The target is a bacterial HD/PDEase domain-containing protein.

Target sequence: MKRSKALIEGGQTERLHATFHHRPYSVAVHSWNMVALLEVLNPGASLRLTKACLFHDVAERWVGDMPAPAKWWLTPDAGKAFGEVEARLKRDLMVDYEEGLNEVERQWLKAMDLLELCLFCGDELNLGNRDVDQIINVCHRLLAQDWVPKEVRDFVAHLQWERTPDKFDSEFEK

Starting binder: GKSRRKVFEKESLELNDIEIQIERYEFVDEDGNTWLERTVEVTIRDKDGNVTTATKTQLYLQRRR

Predicted structure:
Amino acid sequence: MKRSKALIEGGQTERLHATFHHRPYSVAVHSWNMVALLEVLNPGASLRLTKACLFHDVAERWVGDMPAPAKWWLTPDAGKAFGEVEARLKRDLMVDYEEGLNEVERQWLKAMDLLELCLFCGDELNLGNRDVDQIINVCHRLLAQDWVPKEVRDFVAHLQWERTPDKFDSEFEK
Amino acid sequence: GKSRRKVFEKESLELNDIEIQIERYEFVDEDGNTWLERTVEVTIRDKDGNVTTATKTQLYLQRRR
Repeated sequence: MKRSKALIEGGQTERLHATFHHRPYSVAVHSWNMVALLEVLNPGASLRLTKACLFHDVAERWVGDMPAPAKWWLTPDAGKAFGEVEARLKRDLMVDYEEGLNEVERQWLKAMDLLELCLFCGDELNLGNRDVDQIINVCHRLLAQDWVPKEVRDFVAHLQWERTPDKFDSEFEK
Repeated sequence: GKSRRKVFEKESLELNDIEIQIERYEFVDEDGNTWLERTVEVTIRDKDGNVTTATKTQLYLQRRR
């Protein structure tokens, strides 16, 4: 399998398939937004952390969605097998940047992953999608935890205020 | 349902002691929603010759209605 083709195809995988959503949501979109958020909230982030964000979900092209709690509940042994295969795929593609992160960097990675999902769902909610309510509630609860970097917690606290509408409505016509 | 359509050829990937096989089908449910049914089988062989196989099937909503 050619590495360049595999990495590009990894980005084309659709996310959130079991939940209705209006807008396309590929691994590429998710990953780009994670790196964008990282640049805003942690501009001093290492190149390794940035690449870890970019390639975090690349293996979903083959192993499928990995974070779903239902996967763990059905067969714990199956969950371990899929996790092992995911890690091996990233190593073979030489994008296993997450393995070299320190604990603070791993917390940033997880926070960017949750925050990006939260923001995607927030925009879906603004379009009238009520199917994302539980996802938003879980994301807000997890993002309020003490392990989450302060910059991220502060950002989330302002989201409730900034989602009060009106400053951009006339300019964007959404 | 019963009229699912194979979307892609069966895909296989080998990584020495690991094999991944992927099948994809598309179907339209009774409400007119289009779904992608994706089945992944992973096989792991250890150095003693033991084989672990795990399979999952996931449904992906392609188009609502």

All structures and effects described here are computed predictions, and real binding may differ.

## Trial 1: Positions 22, 42 and 56

The binder takes Ile22→Asn, Val42→Arg and Lys56→His. Ile22 rests on target Trp62, Val42 on target Phe82 and Val85, and Lys56 touches that same phenylalanine while hydrogen bonding to the target backbone at Val63 and Asp65.

Together, these mutations are expected to reduce affinity sharply. No reliable binding pose emerges, plausibly because polar and charged groups now face a hydrophobic surface.

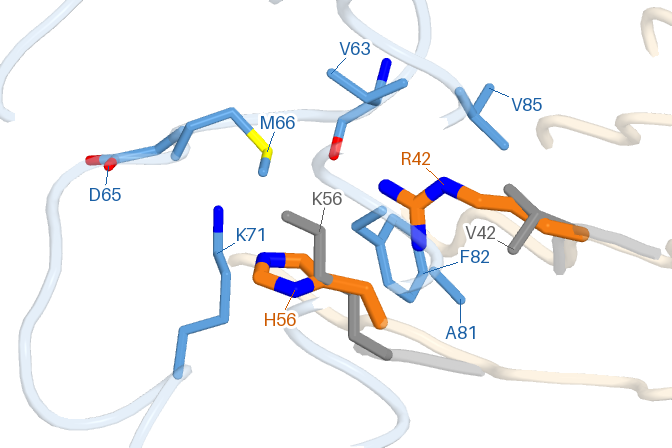
Lys56→His and Val42→Arg laid onto the earlier pose, with old side chains gray, new ones orange and target residues, including Asp65, Phe82 and Val85, blue. Only one of the repeated predictions is pictured each time, with dashes for its possible hydrogen bonds; some don't hold up in repeat predictions, and the text doesn't count them.

## Trial 2: Positions 9 and 58

Glu9→Pro alters a loop residue with no lasting target contact, and Gln58→Asn shortens one that grazes target Gly64 and Asp65.

Affinity is expected to stay about the same, so the starting design remains. Asn58 also brushes target His17, and binder Lys56 gains a hydrogen bond to the backbone of target Gly64, apparently to little effect.

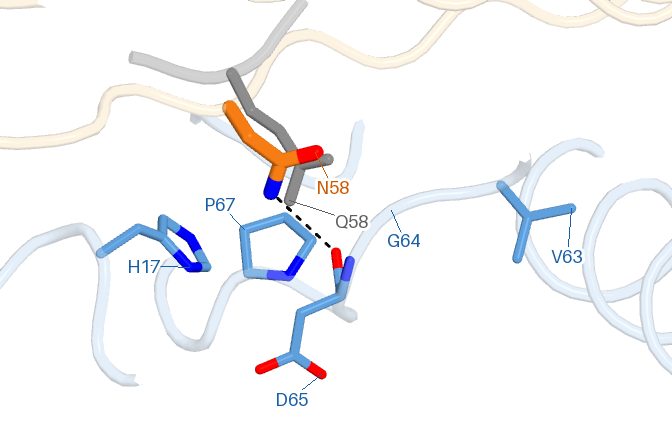
Gln58→Asn beside target His17, Gly64 and Asp65.

## Trial 3: Positions 13 and 54

Leu13→Gln changes a residue lying against target Met1, while Ala54→Tyr enlarges one facing target Ala78 and Phe82.

A large drop in affinity is expected, and the binder's placement becomes uncertain. Tyrosine may not fit alanine's space, and glutamine may weaken a hydrophobic contact.

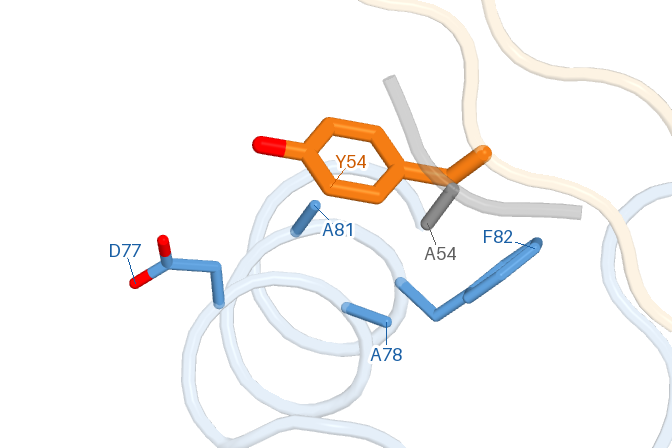
Ala54→Tyr near target Ala78, Ala81 and Phe82.

## Trial 4: Positions 17 and 24

Asp17→Glu lengthens the salt bridge partner of target Arg88. Arg24→Gln removes a positive charge close to target Arg61.

The pair is expected to reduce affinity greatly, leaving no dependable pose. The earlier contacts offer little explanation, though the loop may need aspartate's shorter reach.

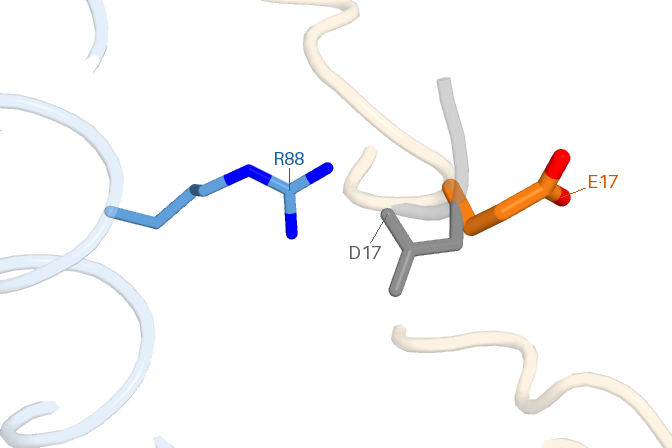
Asp17→Glu laid onto the earlier pose, with target Arg88.

## Trial 5: Positions 11, 15 and 24

Next come Glu11→Ala, Leu15→Lys and Arg24→His. Glu11 forms a salt bridge with target Arg61, which binder Arg24 also approaches, and a hydrogen bond with target Trp62. Leu15 leans on target Leu89 and Asp92.

Predicted affinity falls steeply, with no clear binding arrangement. Losing the salt bridge and putting a charge beside target Leu89 could both contribute.

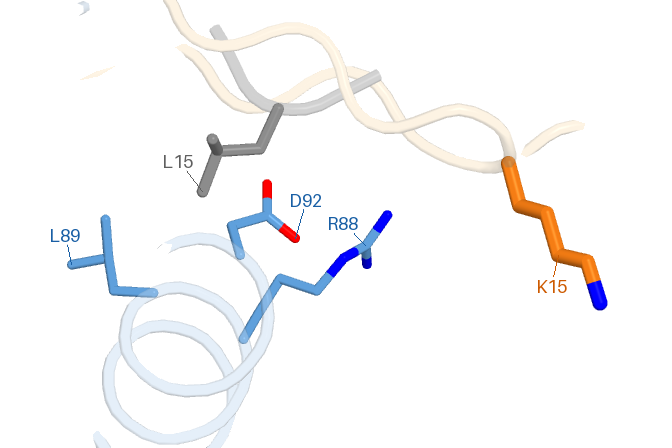
Leu15→Lys laid onto the earlier pose, with target Arg88, Leu89 and Asp92.

## Trial 6: Positions 20, 44 and 56

This trial combines Ile20→Leu, Ile44→Met and Lys56→Phe. Along one target helix, Ile20 meets Val85 and Leu89, and Ile44 meets Ala81, Glu84 and Val85. Lys56 hydrogen bonds to the target backbone.

The set is expected to reduce affinity, and its pose is uncertain. Phenylalanine cannot make lysine's side-chain hydrogen bonds, and the reshaped hydrophobic residues may fit less well.

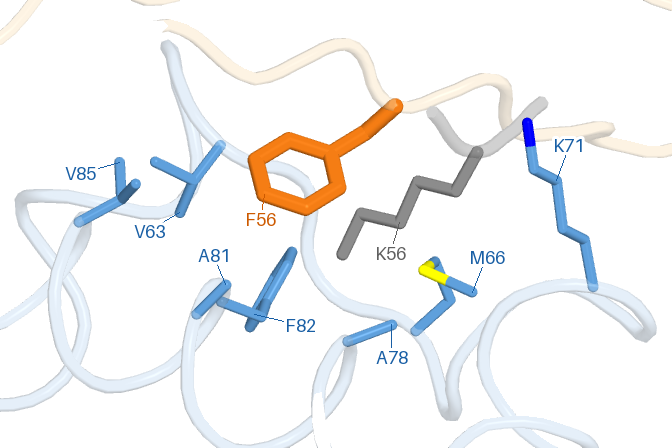
Lys56→Phe among target Val63, Met66 and Phe82.

## Trial 7: Positions 13 and 22

Leu13→Phe and Ile22→Leu change the residues touching target Met1 and Trp62, respectively.

Although both stay hydrophobic, they are expected to reduce affinity substantially. With no trustworthy pose the cause is unclear, but position 22 may prefer isoleucine, whose branching near the backbone suits a β-strand.

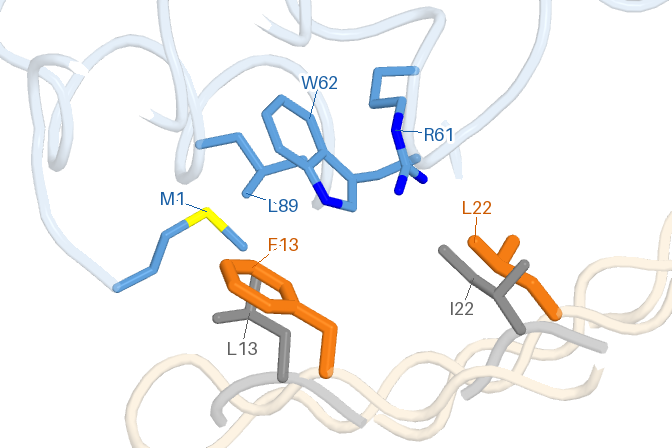
Leu13→Phe and Ile22→Leu near target Met1 and Trp62.

## Trial 8: Positions 13 and 61

Leu13→Trp replaces the leucine against target Met1, and Leu61→Tyr replaces one that just reaches target His17.

These mutations are expected to enhance affinity, making this the best design so far. Trp13 spans target Met1 and Trp62, and Tyr61 rests on target Phe20. Binder Gln58 gains a hydrogen bond to the backbone of target Asp65, while binder Leu59 pairs backbone to backbone with target Ala18. The rings probably cover more hydrophobic surface, though neither can be credited alone.

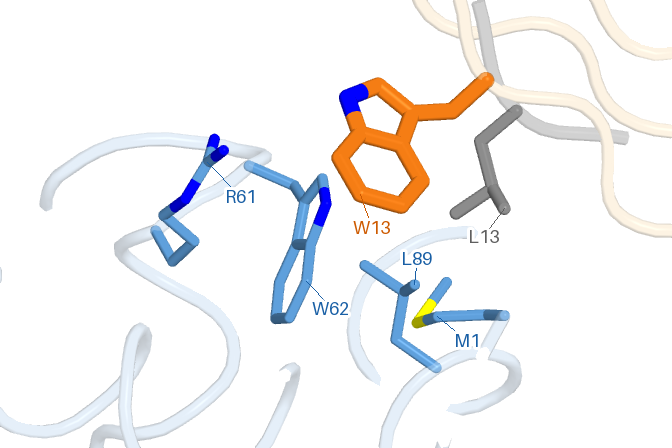
Leu13→Trp beside target Met1 and Trp62.

## Trial 9: Positions 15, 60 and 64

The updated binder receives Leu15→Met, Tyr60→Trp and Arg64→Glu. Leu15 contacts target Leu89, and Tyr60 contacts target Glu14 and His17. Arg64 touches target Phe20 and forms a salt bridge with target Asp131.

Affinity is expected to be much lower, with no settled pose. The charge reversal may turn attraction into repulsion, and the other mutations could disturb packing.

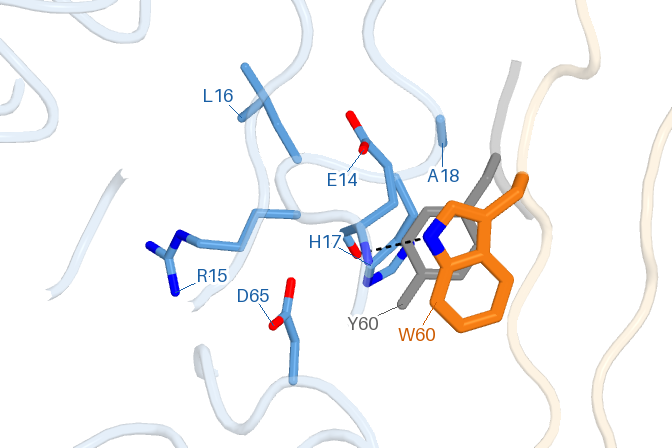
Tyr60→Trp near target Glu14, His17 and Asp65.

## Trial 10: Positions 11, 18 and 58

Glu11→Asp shortens the partner of target Arg61, and Ile18→Phe enlarges a residue against target Val85 and Arg88. Gln58→Arg changes one nestled by target His17, Gly64 and Asp65.

This combination is expected to reduce affinity markedly, and the binder cannot be placed reliably. Aspartate may fall short of its partner, while the larger residues may crowd the interface.

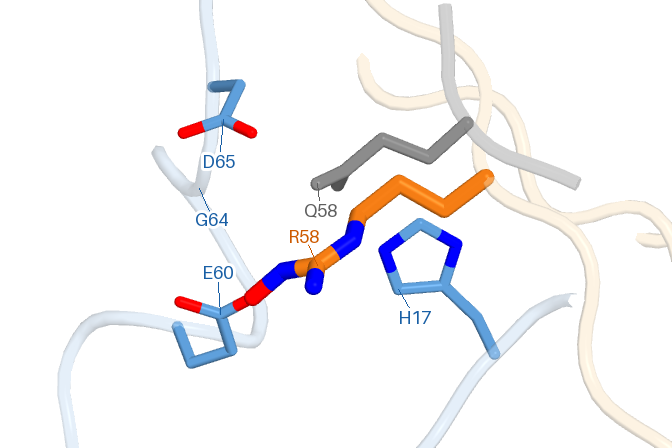
Gln58→Arg among target His17, Glu60, Gly64 and Asp65.

## Trial 11: Positions 9, 35 and 58

Glu9→Pro and Gln58→Asn return alongside Trp35→Ile. Glu9 has no stable target partner, Trp35 skims target Ala18, and Gln58 hydrogen bonds to the backbone of target Asp65.

The trio is expected to enhance affinity and is carried forward. Asn58 keeps that bond, while Pro9 and Ile35 make no lasting target contact. Binder Leu59 gains packing and a hydrogen bond with target His17, and binder Tyr60 bonds to the backbone of target Asp65.

Since the other two mutations are neutral in trial 2, removing the bulky tryptophan may let the neighboring strand settle closer. However, the parent design differs too.

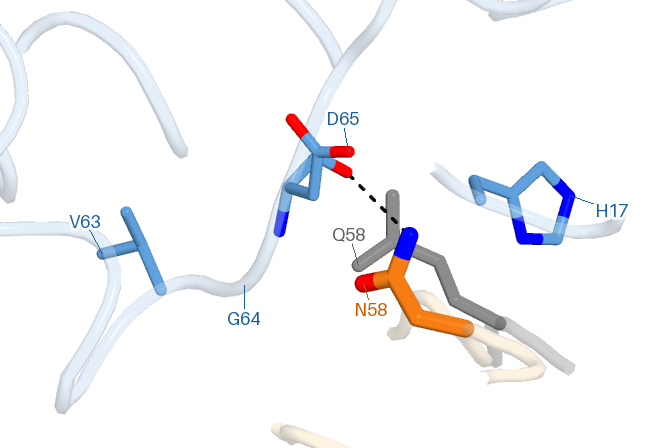
Gln58→Asn with target His17, Gly64 and Asp65.

## Trial 12: Positions 6, 19 and 24

Lys6→Arg and Glu19→Asp alter residues without persistent target contacts, and Arg24→Gly removes the positive side chain near target Arg61.

The result is a large expected loss of affinity. None of the new residues steadily engages the target, so contacts do not explain it. Aspartate and glycine are both poor strand formers and might together destabilize their shared strand.

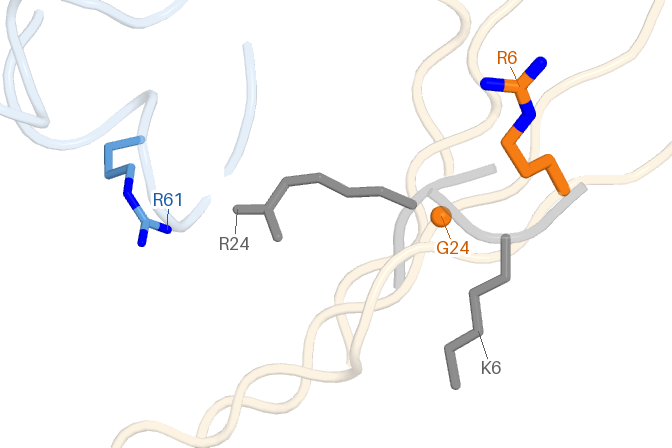
Arg24→Gly and Lys6→Arg, with target Arg61.

## Trial 13: Positions 6 and 30

Lys6→Arg and Glu30→Asp change loop residues that have no regular target partner.

They are expected to leave affinity essentially unchanged and are not kept. Binder Asn58 adds a hydrogen bond to target His17, but both mutations preserve charge and stay off the interface, which likely limits their effect.

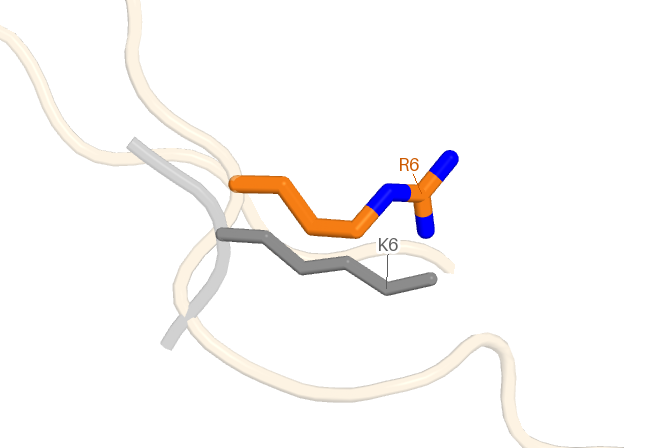
Lys6→Arg, with no target residue near enough to show.

## Trial 14: Positions 6, 24 and 30

Lys6→Arg and Glu30→Asp, both off the interface, now join Arg24→Gly near target Arg61.

This version is expected to enhance affinity and becomes the best design so far. The new residues make no steady target contact, but binder Lys56 now reaches target Trp73.

Comparison with trial 13 points to Gly24, perhaps because it relieves repulsion between the arginines. That makes Glu19→Asp the suspect in trial 12, although position 30 also differs. Trials 4 and 5 remove the same charge, so any such relief evidently depends on the replacement or its accompanying mutations.

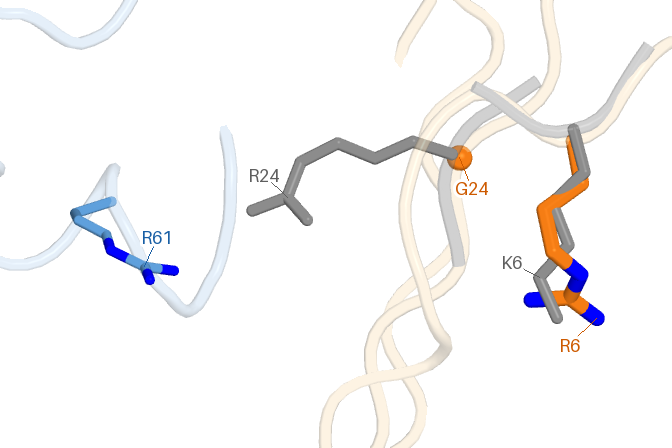
Arg24→Gly and Lys6→Arg, shown with target Arg61.

## Trial 15: Positions 13 and 54

Trp13→Asn replaces the ring covering target Met1 and Trp62, and Ala54→Val adds bulk against target Ala78 and Phe82.

The mutations are expected to reduce affinity severely, with no convincing pose. Asparagine probably cannot replace the ring's broad contact, and even valine may be too big at position 54.

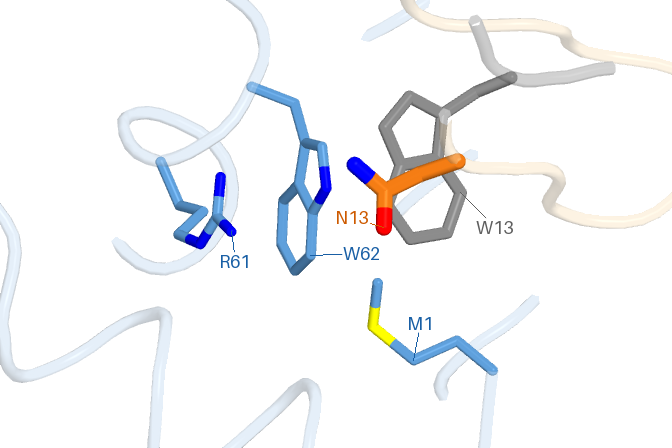
Trp13→Asn beside target Met1 and Trp62.

## Trial 16: Positions 40, 56 and 59

Here the mutations are Val40→Trp, Lys56→Trp and Leu59→Glu. Val40 sits against target Trp62, Val63 and Phe82. Lys56 bonds to the target backbone and touches target Met66, Trp73 and Phe82, while Leu59 lies along target His17 and Ala18.

Far weaker binding is predicted, and the pose is unresolved. Two tryptophans likely overfill the interface while sacrificing lysine's hydrogen bonds.

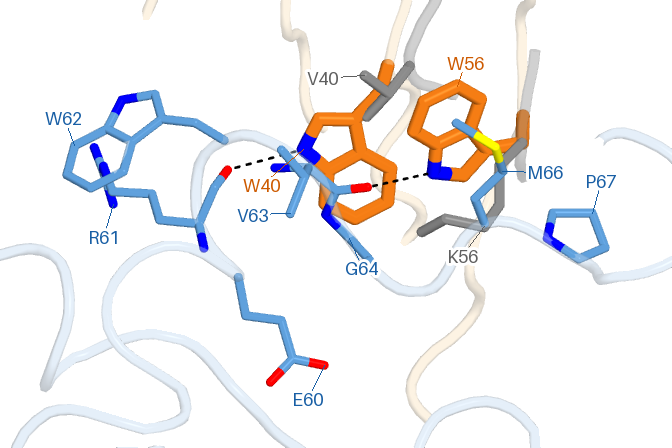
Lys56→Trp and Val40→Trp near target Trp62, Val63 and Met66.

## Trial 17: Positions 16, 40 and 54

Asn16→His changes a residue that brushes target Arg88. Val40→Lys and Ala54→His replace two that flank target Phe82.

Expected affinity drops sharply, and no well-defined complex forms. Larger, polar side chains probably suit this snug hydrophobic patch poorly.

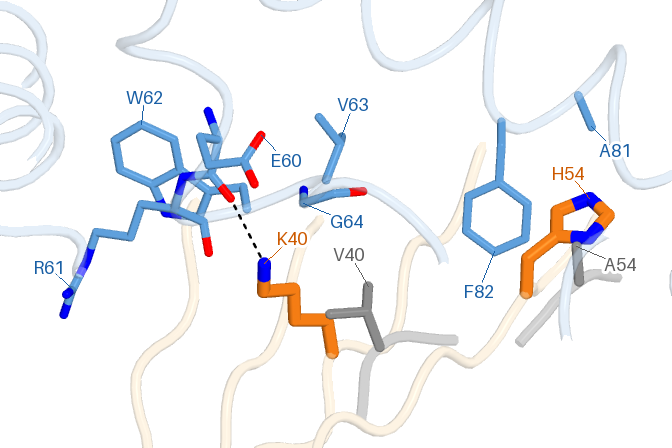
Val40→Lys and Ala54→His around target Trp62, Val63 and Phe82.

## Trial 18: Positions 15 and 18

Leu15→Ala trims the residue on target Leu89, and Ile18→Leu reshapes the one on target Val85 and Arg88.

The pair is expected to reduce affinity considerably. The pose becomes doubtful, possibly because packing along the target helix loosens.

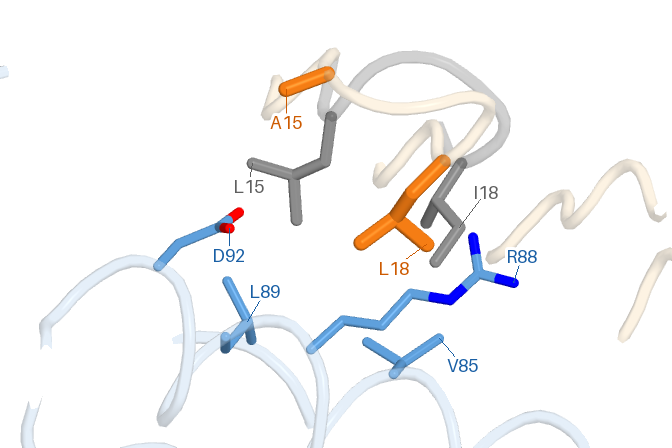
Ile18→Leu and Leu15→Ala beside target Val85, Arg88 and Leu89.

## What this target wants

The best design overall comes from trial 14, with much higher predicted affinity than the start. It carries Lys6→Arg, Glu9→Pro, Leu13→Trp, Arg24→Gly, Glu30→Asp, Trp35→Ile, Gln58→Asn and Leu61→Tyr.

Final binder: GKSRRRVFPKESWELNDIEIQIEGYEFVDDDGNTILERTVEVTIRDKDGNVTTATKTNLYYQRRR

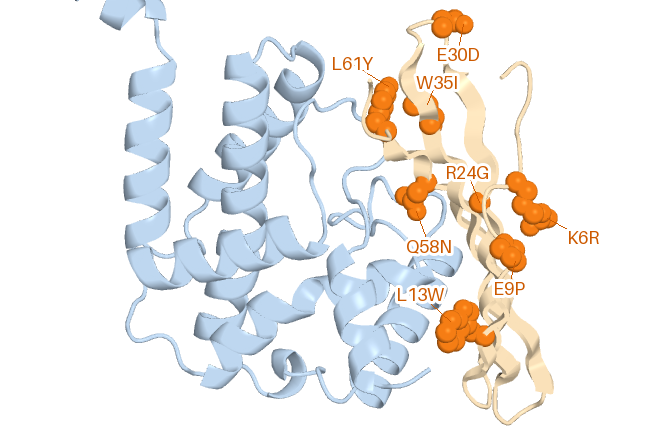
The final complex, with the target pale blue, the binder pale orange and side chains that differ from the start as orange spheres.

The predictions favor a closely fitted hydrophobic sheet. Binder Leu15, Ile18, Ile20, Val42, Ile44 and a small Ala54 line the target helix from Ala78 to Leu89, while binder Trp13, Ile22 and Val40 gather around target Trp62.

They also favor polar anchors. Binder Glu11 and Asp17 pair with target Arg61 and Arg88, and binder Arg38, Lys56 and Asn58 hydrogen bond to the target backbone between Arg61 and Asp65. Along the target loop from Glu14 to Phe20, binder Leu59 supplies backbone pairing, and Tyr60 and Tyr61 add aromatic packing.

Because the mutations come in groups, individual warnings remain inferences. The predictions lean against extra bulk or charge at binder positions 40, 42 and 54, replacing Lys56, small polar residues at 13, and a positive charge at 24. Even conservative swaps on the contact face appear in designs with lower predicted affinity, suggesting that shape matters here as well as hydrophobicity.